# Redesigning a minibinder against a Lactobacillaceae phage infection protein

The target was a phage infection protein from Lactobacillaceae, possibly a single domain of it.

Target sequence: MEADKVKAIFSTDEDGYITGYQQEFWDGKEWQTPFDTTDAVEVAPGDIDTIVMGATKLIDGQFVLDTSKQAELEAEANKVIPTPEQQMINALGLQNAQLAAKVTTLTEKLGGES

Starting binder sequence: SNMRTYIAAEGGRKVQLDVDLPDDEDYSDDELMDILDEVLREQDPEYESLSEEERERMRERAVELVQLILSYRRR

Computed backbone of the complex, before any changes:
Amino acid sequence: MEADKVKAIFSTDEDGYITGYQQEFWDGKEWQTPFDTTDAVEVAPGDIDTIVMGATKLIDGQFVLDTSKQAELEAEANKVIPTPEQQMINALGLQNAQLAAKVTTLTEKLGGES
Amino acid sequence: SNMRTYIAAEGGRKVQLDVDLPDDEDYSDDELMDILDEVLREQDPEYESLSEEERERMRERAVELVQLILSYRRR
Repeated sequence: MEADKVKAIFSTDEDGYITGYQQEFWDGKEWQTPFDTTDAVEVAPGDIDTIVMGATKLIDGQFVLDTSKQAELEAEANKVIPTPEQQMINALGLQNAQLAAKVTTLTEKLGGES
Repeated sequence: SNMRTYIAAEGGRKVQLDVDLPDDEDYSDDELMDILDEVLREQDPEYESLSEEERERMRERAVELVQLILSYRRR
């Protein structure tokens, strides 16, 4: 109950996206708090696990995911080393997007939004 | 001191770094760059396969975070 949160320190880039953090942790024997907690943020451990580095902001004590930024980061990483396997993955991603568009169109045609 | 930190890698990948610095708290950015390069090589299995540009960005993020943590200790 009272131990539902851990204290953490976050660093962000100039746009406010989280690029690093440190938290309290259990070392198998005792809790370690290797930093001054005066300005630390209290967060739920499960919420920390949801952080997408470079795409999540901390706003008023809540993590806010920017999904457009996340997609941008993933696309950039996929272009770093374009192997034959990566080229096939990119092609499948495009095919999935095309299929998703077709499903949306068909769903609207059938009234699936209702 | 013993620090468990998390930094961003390309594509939103999260990299856990366990950094154990001696009691000497007077580190320059250049000293931390060298220390954290070694930590990254040891603890991130993908680090050596990344471009040098990405490795440099990771080192910079790690230095920034560690300097932030150390600044909190001086308060």

All structures and effects on binding were computed predictions, not measurements.

## Design 1: Y72I

For binding to the target, Y72I was predicted to be neutral. In the binder's second helix, Y72 had rested against target I9, D36 and D39. Isoleucine kept the first two contacts and gave up D39, suggesting that the ring and hydroxyl added little in this setting. The starting binder remained the reference, the best design so far.

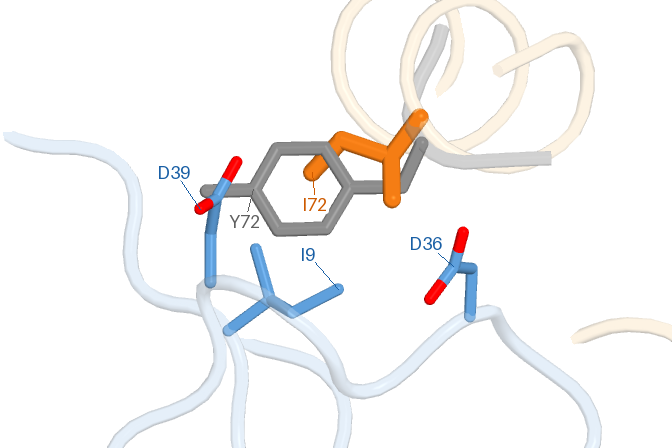
Y72I beside target I9, D36 and D39, with the old side chain in gray, the new one in orange and target residues in blue. Throughout, dashed lines are the polar contacts of just the one model drawn; some don't hold up in repeat predictions, and the text doesn't count them.

## Design 2: K14M

Under K14M, the computed affinity did not move appreciably. K14, on the binder's second strand, had hydrogen-bonded to target Y21 and lain against both Y21 and M53. Methionine preserved the packing without the bond, while binder I69 picked up target I9. Lysine's hydrocarbon stem may therefore have supplied much of its contribution. The replacement was not kept.

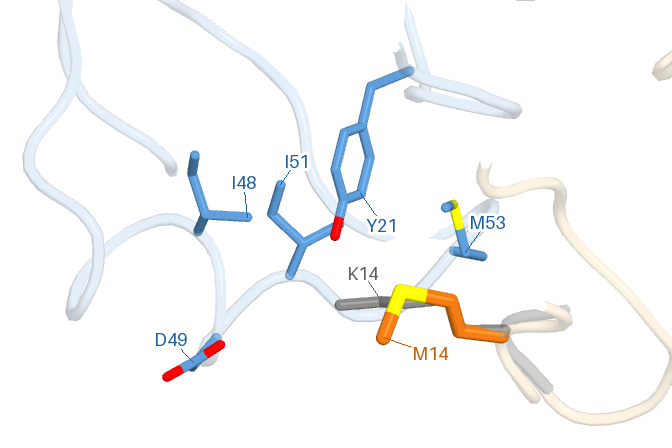
K14M among target Y21, I48, D49, I51 and M53.

## Design 3: R4W+G11F+K14F

R4W+G11F+K14F was flagged for a large predicted loss of affinity. In the reference, binder loop residues R4 and G11 lay against target F25 and grazed target L73 and A77, respectively, while K14 engaged target Y21 and M53. The variant could not be placed reliably on the target. Three new aromatic rings may have been too bulky, but none could be singled out, and all were dropped.

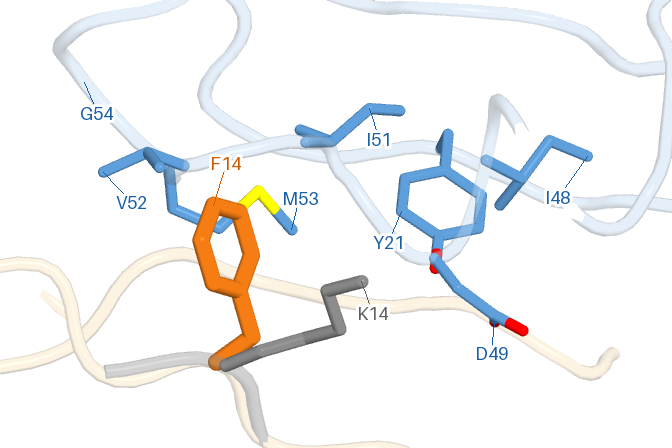
K14F, with the variant laid onto the earlier design's pose, near target Y21, I48, I51 and M53.

## Design 4: R4N

With R4N, predicted binding improved. Arginine, just ahead of the binder's first strand, had leaned on target F25. Asparagine retained that contact, packed against target Q23 and made a main-chain hydrogen bond with it. Binder T5 also gained a hydrogen bond to target Q22, and K14 reached target I51.

Binder Y6 and A8 already paired backbone to backbone with target Y21 and T19, so the gain plausibly came from lengthening this shared sheet. The design became the reference.

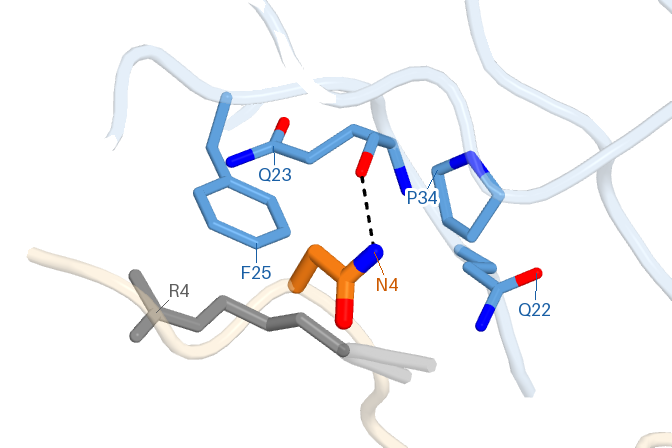
R4N alongside target Q22, Q23, F25 and P34.

## Design 5: N4R+T5R

In the N4R+T5R variant, the binder's modelled hold on the target was stronger. The restored R4 kept all of asparagine's contacts, so pairing with target Q23 did not require asparagine. On the first strand, R5 hydrogen-bonded to target Q22 as threonine had, but also packed against it, and binder M3 added a backbone hydrogen bond to the same glutamine.

This new reference differed from the start only by T5R, which pointed to the long, polar side chain at position 5 as a support for the extended pairing.

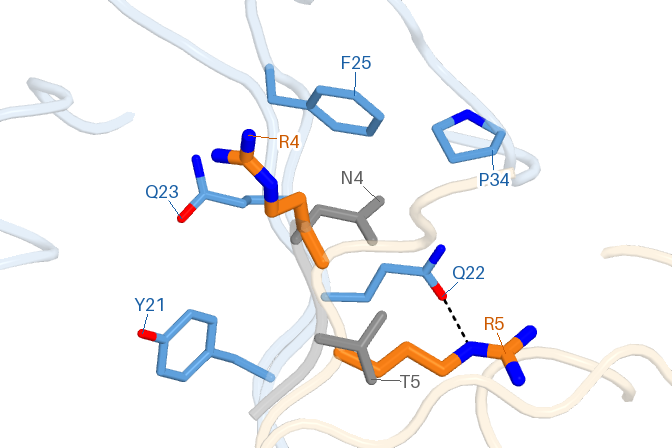
N4R+T5R with target Y21, Q22, Q23, F25 and P34.

## Design 6: R5L+K14V

As a result of R5L+K14V, much of the predicted affinity was lost. Binder R5 had bonded to target Q22, while K14 bonded to target Y21 and the I48 backbone and lay against Y21, I51 and M53. Neither new side chain could donate a hydrogen bond, a possible reason why no convincing complex emerged, although their effects could not be separated. Design 5 remained the reference.

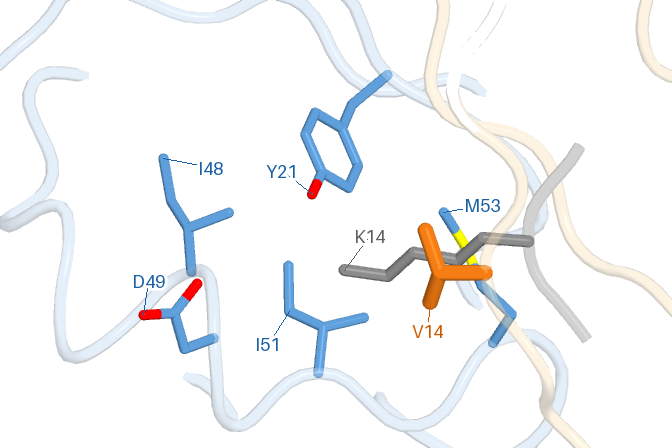
K14V near target Y21, I48, D49, I51 and M53.

## Design 7: E60K+L65F

For predicted binding, E60K+L65F was strongly detrimental. Both positions lay in the binder's second helix, where L65 covered target G20 and Y21 and E60 had no consistent partner on the target. The variant's placement was too uncertain to show whether the charge reversal, the larger ring or their combination was responsible. The pair was discarded.

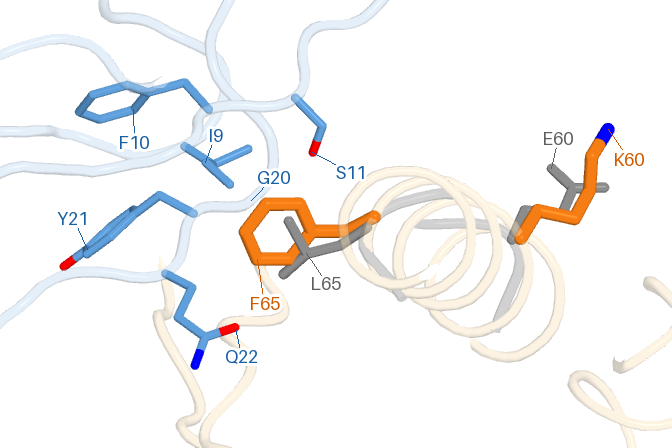
E60K+L65F, with the variant laid onto the earlier design's pose, and target I9, S11, G20, Y21 and Q22.

## Design 8: A9G+R61S+L65F

Under A9G+R61S+L65F, the computed affinity moved upward. F65 kept leucine's contacts with target G20 and Y21 and spread onto S11 and Q22, as might suit a flat ring lying over the space left by a glycine. Along the same helix, S61 only brushed target T19, where arginine had packed. Binder position 9, on the first strand, had no stable target contact before or after.

Binder G12 gained a main-chain bond with target M53, and Y72 a hydrogen bond to target D39. In exchange, binder L68 left target I9, I69 left target Q22, and R73 lost its bond to the target's P34 backbone. No replacement could take sole credit, but F65 was evidently tolerable, which cast suspicion on E60K in design 7. All three entered the reference.

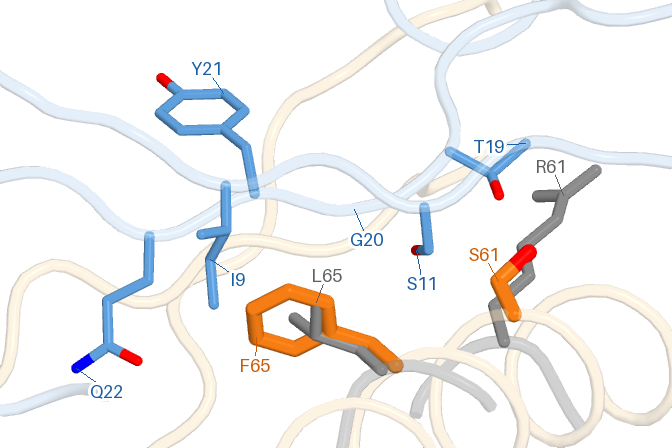
R61S+L65F facing target I9, S11, T19, G20, Y21 and Q22.

## Design 9: R5L

R5L raised a flag for a large loss in predicted affinity. Where arginine had bonded to and packed against target Q22, leucine merely skimmed Y21 and Q22. The backbone bonds from binder M3 and R4 to target Q22 and Q23 disappeared too, as did M3's contact with target P34. This end of the pairing seemed to loosen despite new packing by binder Y6 and I69, and R5 was retained.

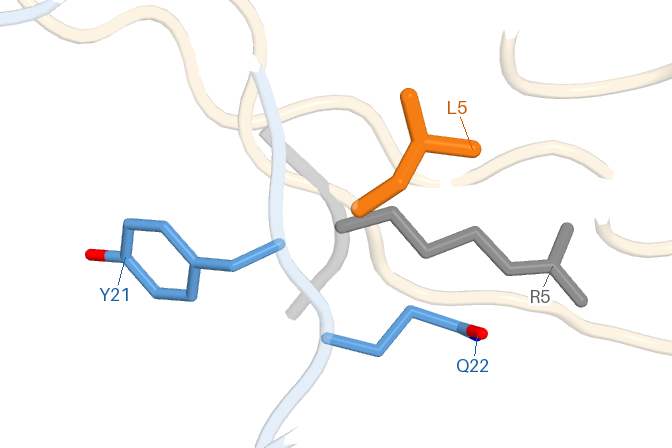
R5L next to target Y21 and Q22.

## Design 10: R5Y+E10D

The consequence of R5Y+E10D was that modelled binding worsened. Tyrosine lay against target Q22 without arginine's hydrogen bond. Binder M3 lost its backbone bond, and R4 traded its pairing with target Q23 for a backbone bond to Q22. At the strand's other end, the shorter D10 scarcely reached target A77, against which glutamate had rested. Either replacement could have contributed, and neither was kept.

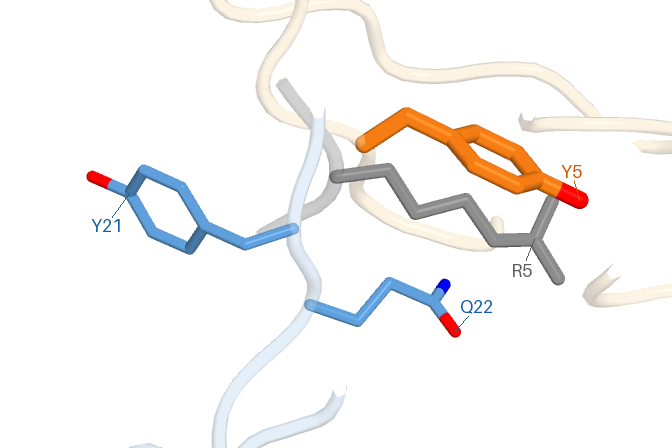
R5Y beside target Y21 and Q22.

## Design 11: G12V

In the G12V variant, the predicted hold on the target was far weaker. G12, on the binder's second strand, had made a main-chain hydrogen bond with target M53, and with valine no dependable binding arrangement was found. Glycine allows close approaches and backbone angles that a branched side chain resists, and either might have mattered here. Design 8 stayed the reference.

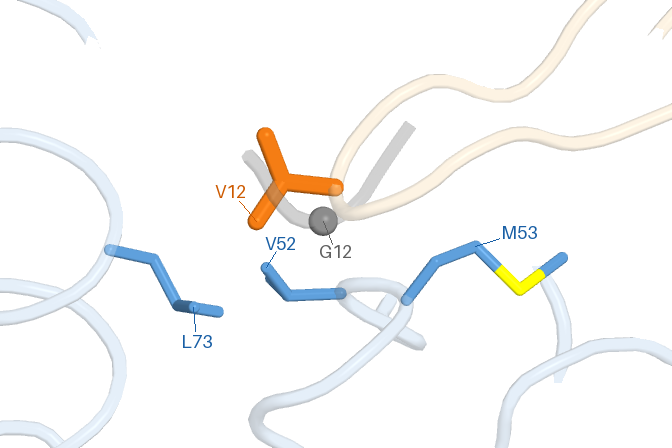
G12V near target V52, M53 and L73.

## Design 12: R5I

As a result of R5I, computed affinity was lost, though less severely than with leucine. Isoleucine still packed against target Q22, which may explain the milder penalty, but offered it no hydrogen bond. Binder M3 and R4 again lost their backbone bonds to target Q22 and Q23, suggesting that packing alone could not secure this segment. The reference kept R5.

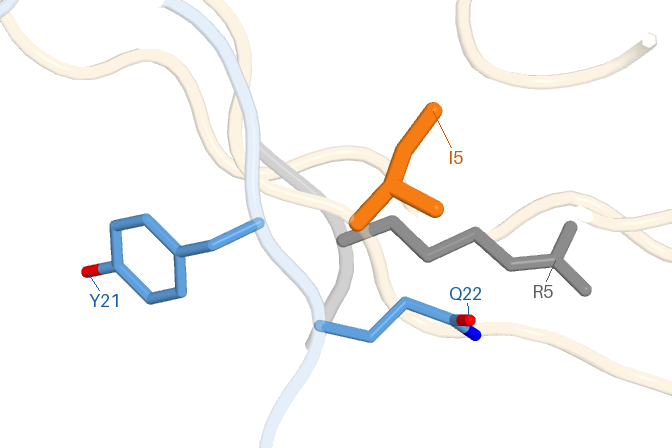
R5I alongside target Y21 and Q22.

## Design 13: Y6L

For binding, Y6L was predicted to be highly detrimental. In the binder's first strand, Y6 had both paired with the backbone of target Y21 and packed against that residue. Leucine contacted target Q22 instead, and binder I7 took over both interactions with Y21, while M3 and R4 lost their backbone bonds. This looked like a slip in strand register, which the tyrosine ring may have helped prevent. The replacement was rejected.

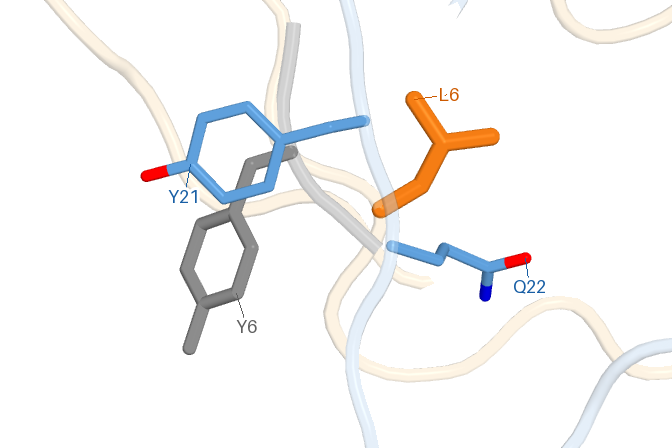
Y6L with target Y21 and Q22, the old binder laid onto the new pose.

## Design 14: L50Y

The flag on L50Y was for a steep drop in expected affinity. Neither residue at this binder loop position made lasting contact with the target, yet the binder shifted. Its R5 gained contacts with target S11 and G20, while M3 and R4 lost their backbone bonds. Local contacts did not explain the shift, although an effect on the binder's own fold was possible. L50 stayed.

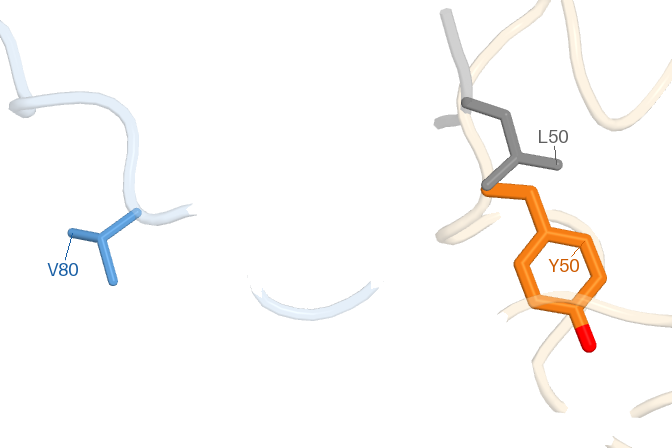
L50Y shown with target V80.

## Design 15: E10P

With E10P, computed binding improved. Glutamate, late in the binder's first strand, had rested on target A77, which proline hardly touched. Binder R4 gained packing against target Q23, while M3 and Y72 lost contact with target P34 and I9, respectively.

These contacts did not readily explain the gain. Proline may have stiffened the approach to the turn, and it removed a negative charge that had sat near target E76 in the starting complex. This design became the reference.

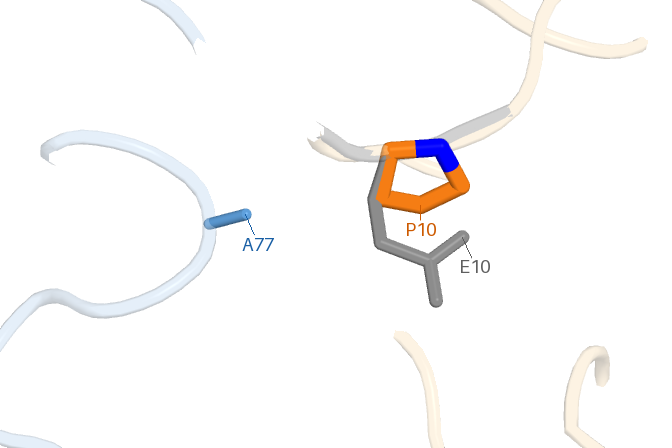
E10P beside target A77.

## Design 16: A8S+F65N

In the A8S+F65N variant, the modelled grip was much weaker. Binder A8 had paired with target T19 and nestled against T19 and M53, whereas serine made only a hydrogen bond to the T19 backbone. F65 had spanned target I9, S11, G20, Y21 and Q22, whereas asparagine just grazed T19 and G20. Binder M3 and R4 also lost their backbone bonds. Lost nonpolar packing was a likely cause, though it could not be apportioned between the two sites. Both replacements were dropped.

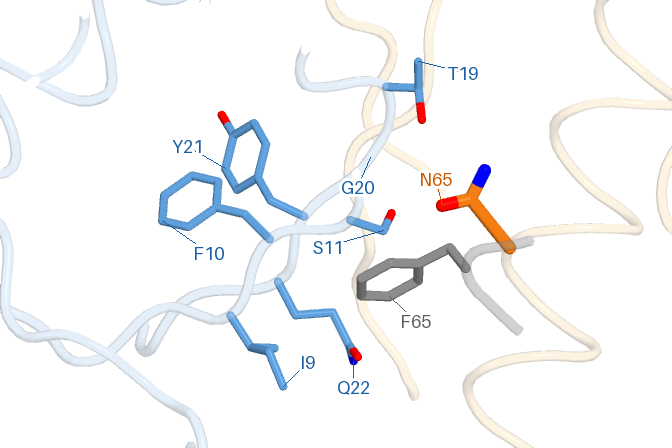
F65N facing target I9, S11, T19, G20, Y21 and Q22.

## Design 17: R5L

As a result of R5L, now made alongside P10, predicted affinity fell sharply. Leucine again made only glancing contact with target Y21 and Q22. Arginine's hydrogen bond to Q22 was gone, together with the backbone bonds of binder M3 and R4. Proline had apparently not eased the dependence on position 5, and the reference stood.

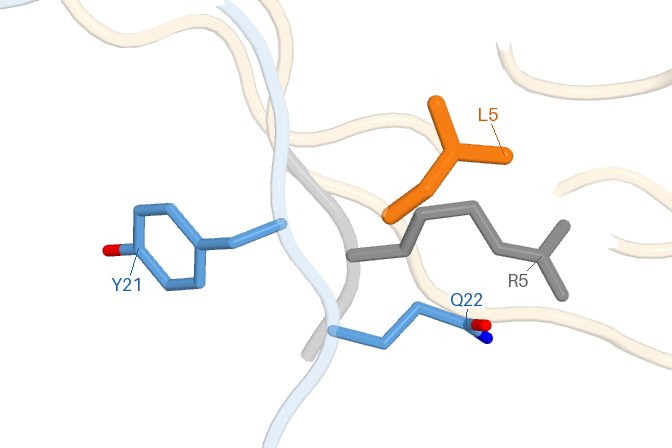
R5L near target Y21 and Q22.

## The final design: T5R+A9G+E10P+R61S+L65F

Design 15 was the best overall, with a confidently modelled interface and far better predicted binding than the start.

Final binder sequence: SNMRRYIAGPGGRKVQLDVDLPDDEDYSDDELMDILDEVLREQDPEYESLSEEERERMRESAVEFVQLILSYRRR

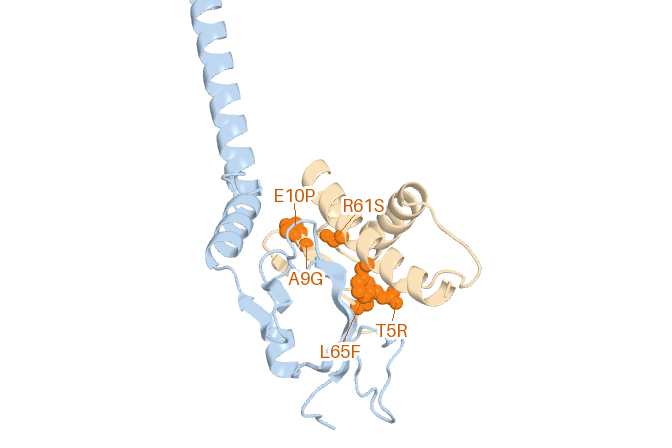
The final complex, with the target in pale blue, the binder in pale orange and side chains that differ from the start as orange spheres.

## What this target wanted from a binder

The predictions favored a binder strand paired along target T19 to Q23, through the backbones of binder R4, Y6 and A8, with M3 adding a bond to target Q22. Side chains seemed to keep that pairing in place: arginine at position 5 to both bond to and pack against target Q22, tyrosine at 6 against target Y21, and probably a small nonpolar residue at 8. On the second strand, the models favored glycine at 12, paired with target M53, and a long, unbranched side chain at 14, where methionine matched lysine in the starting binder.

On the helix, the best designs laid phenylalanine at 65 over target G20 and its neighbors, though it brought a gain only together with A9G and R61S. Binder L68 touched target S11, Y72 met target D36 and D39, and R57 formed a salt bridge with target E76 whose value was never tested separately. At binder position 10, proline was preferred to glutamate.

The predictions argued against hydrophobic replacements at 5, leucine at 6, valine at 12 and tyrosine at 50, even though that last position made no steady contact. On the evidence of combined replacements only, they also disfavored aromatic bulk across 4, 11 and 14, polar residues at 8 and 65, and possibly a charge reversal at 60.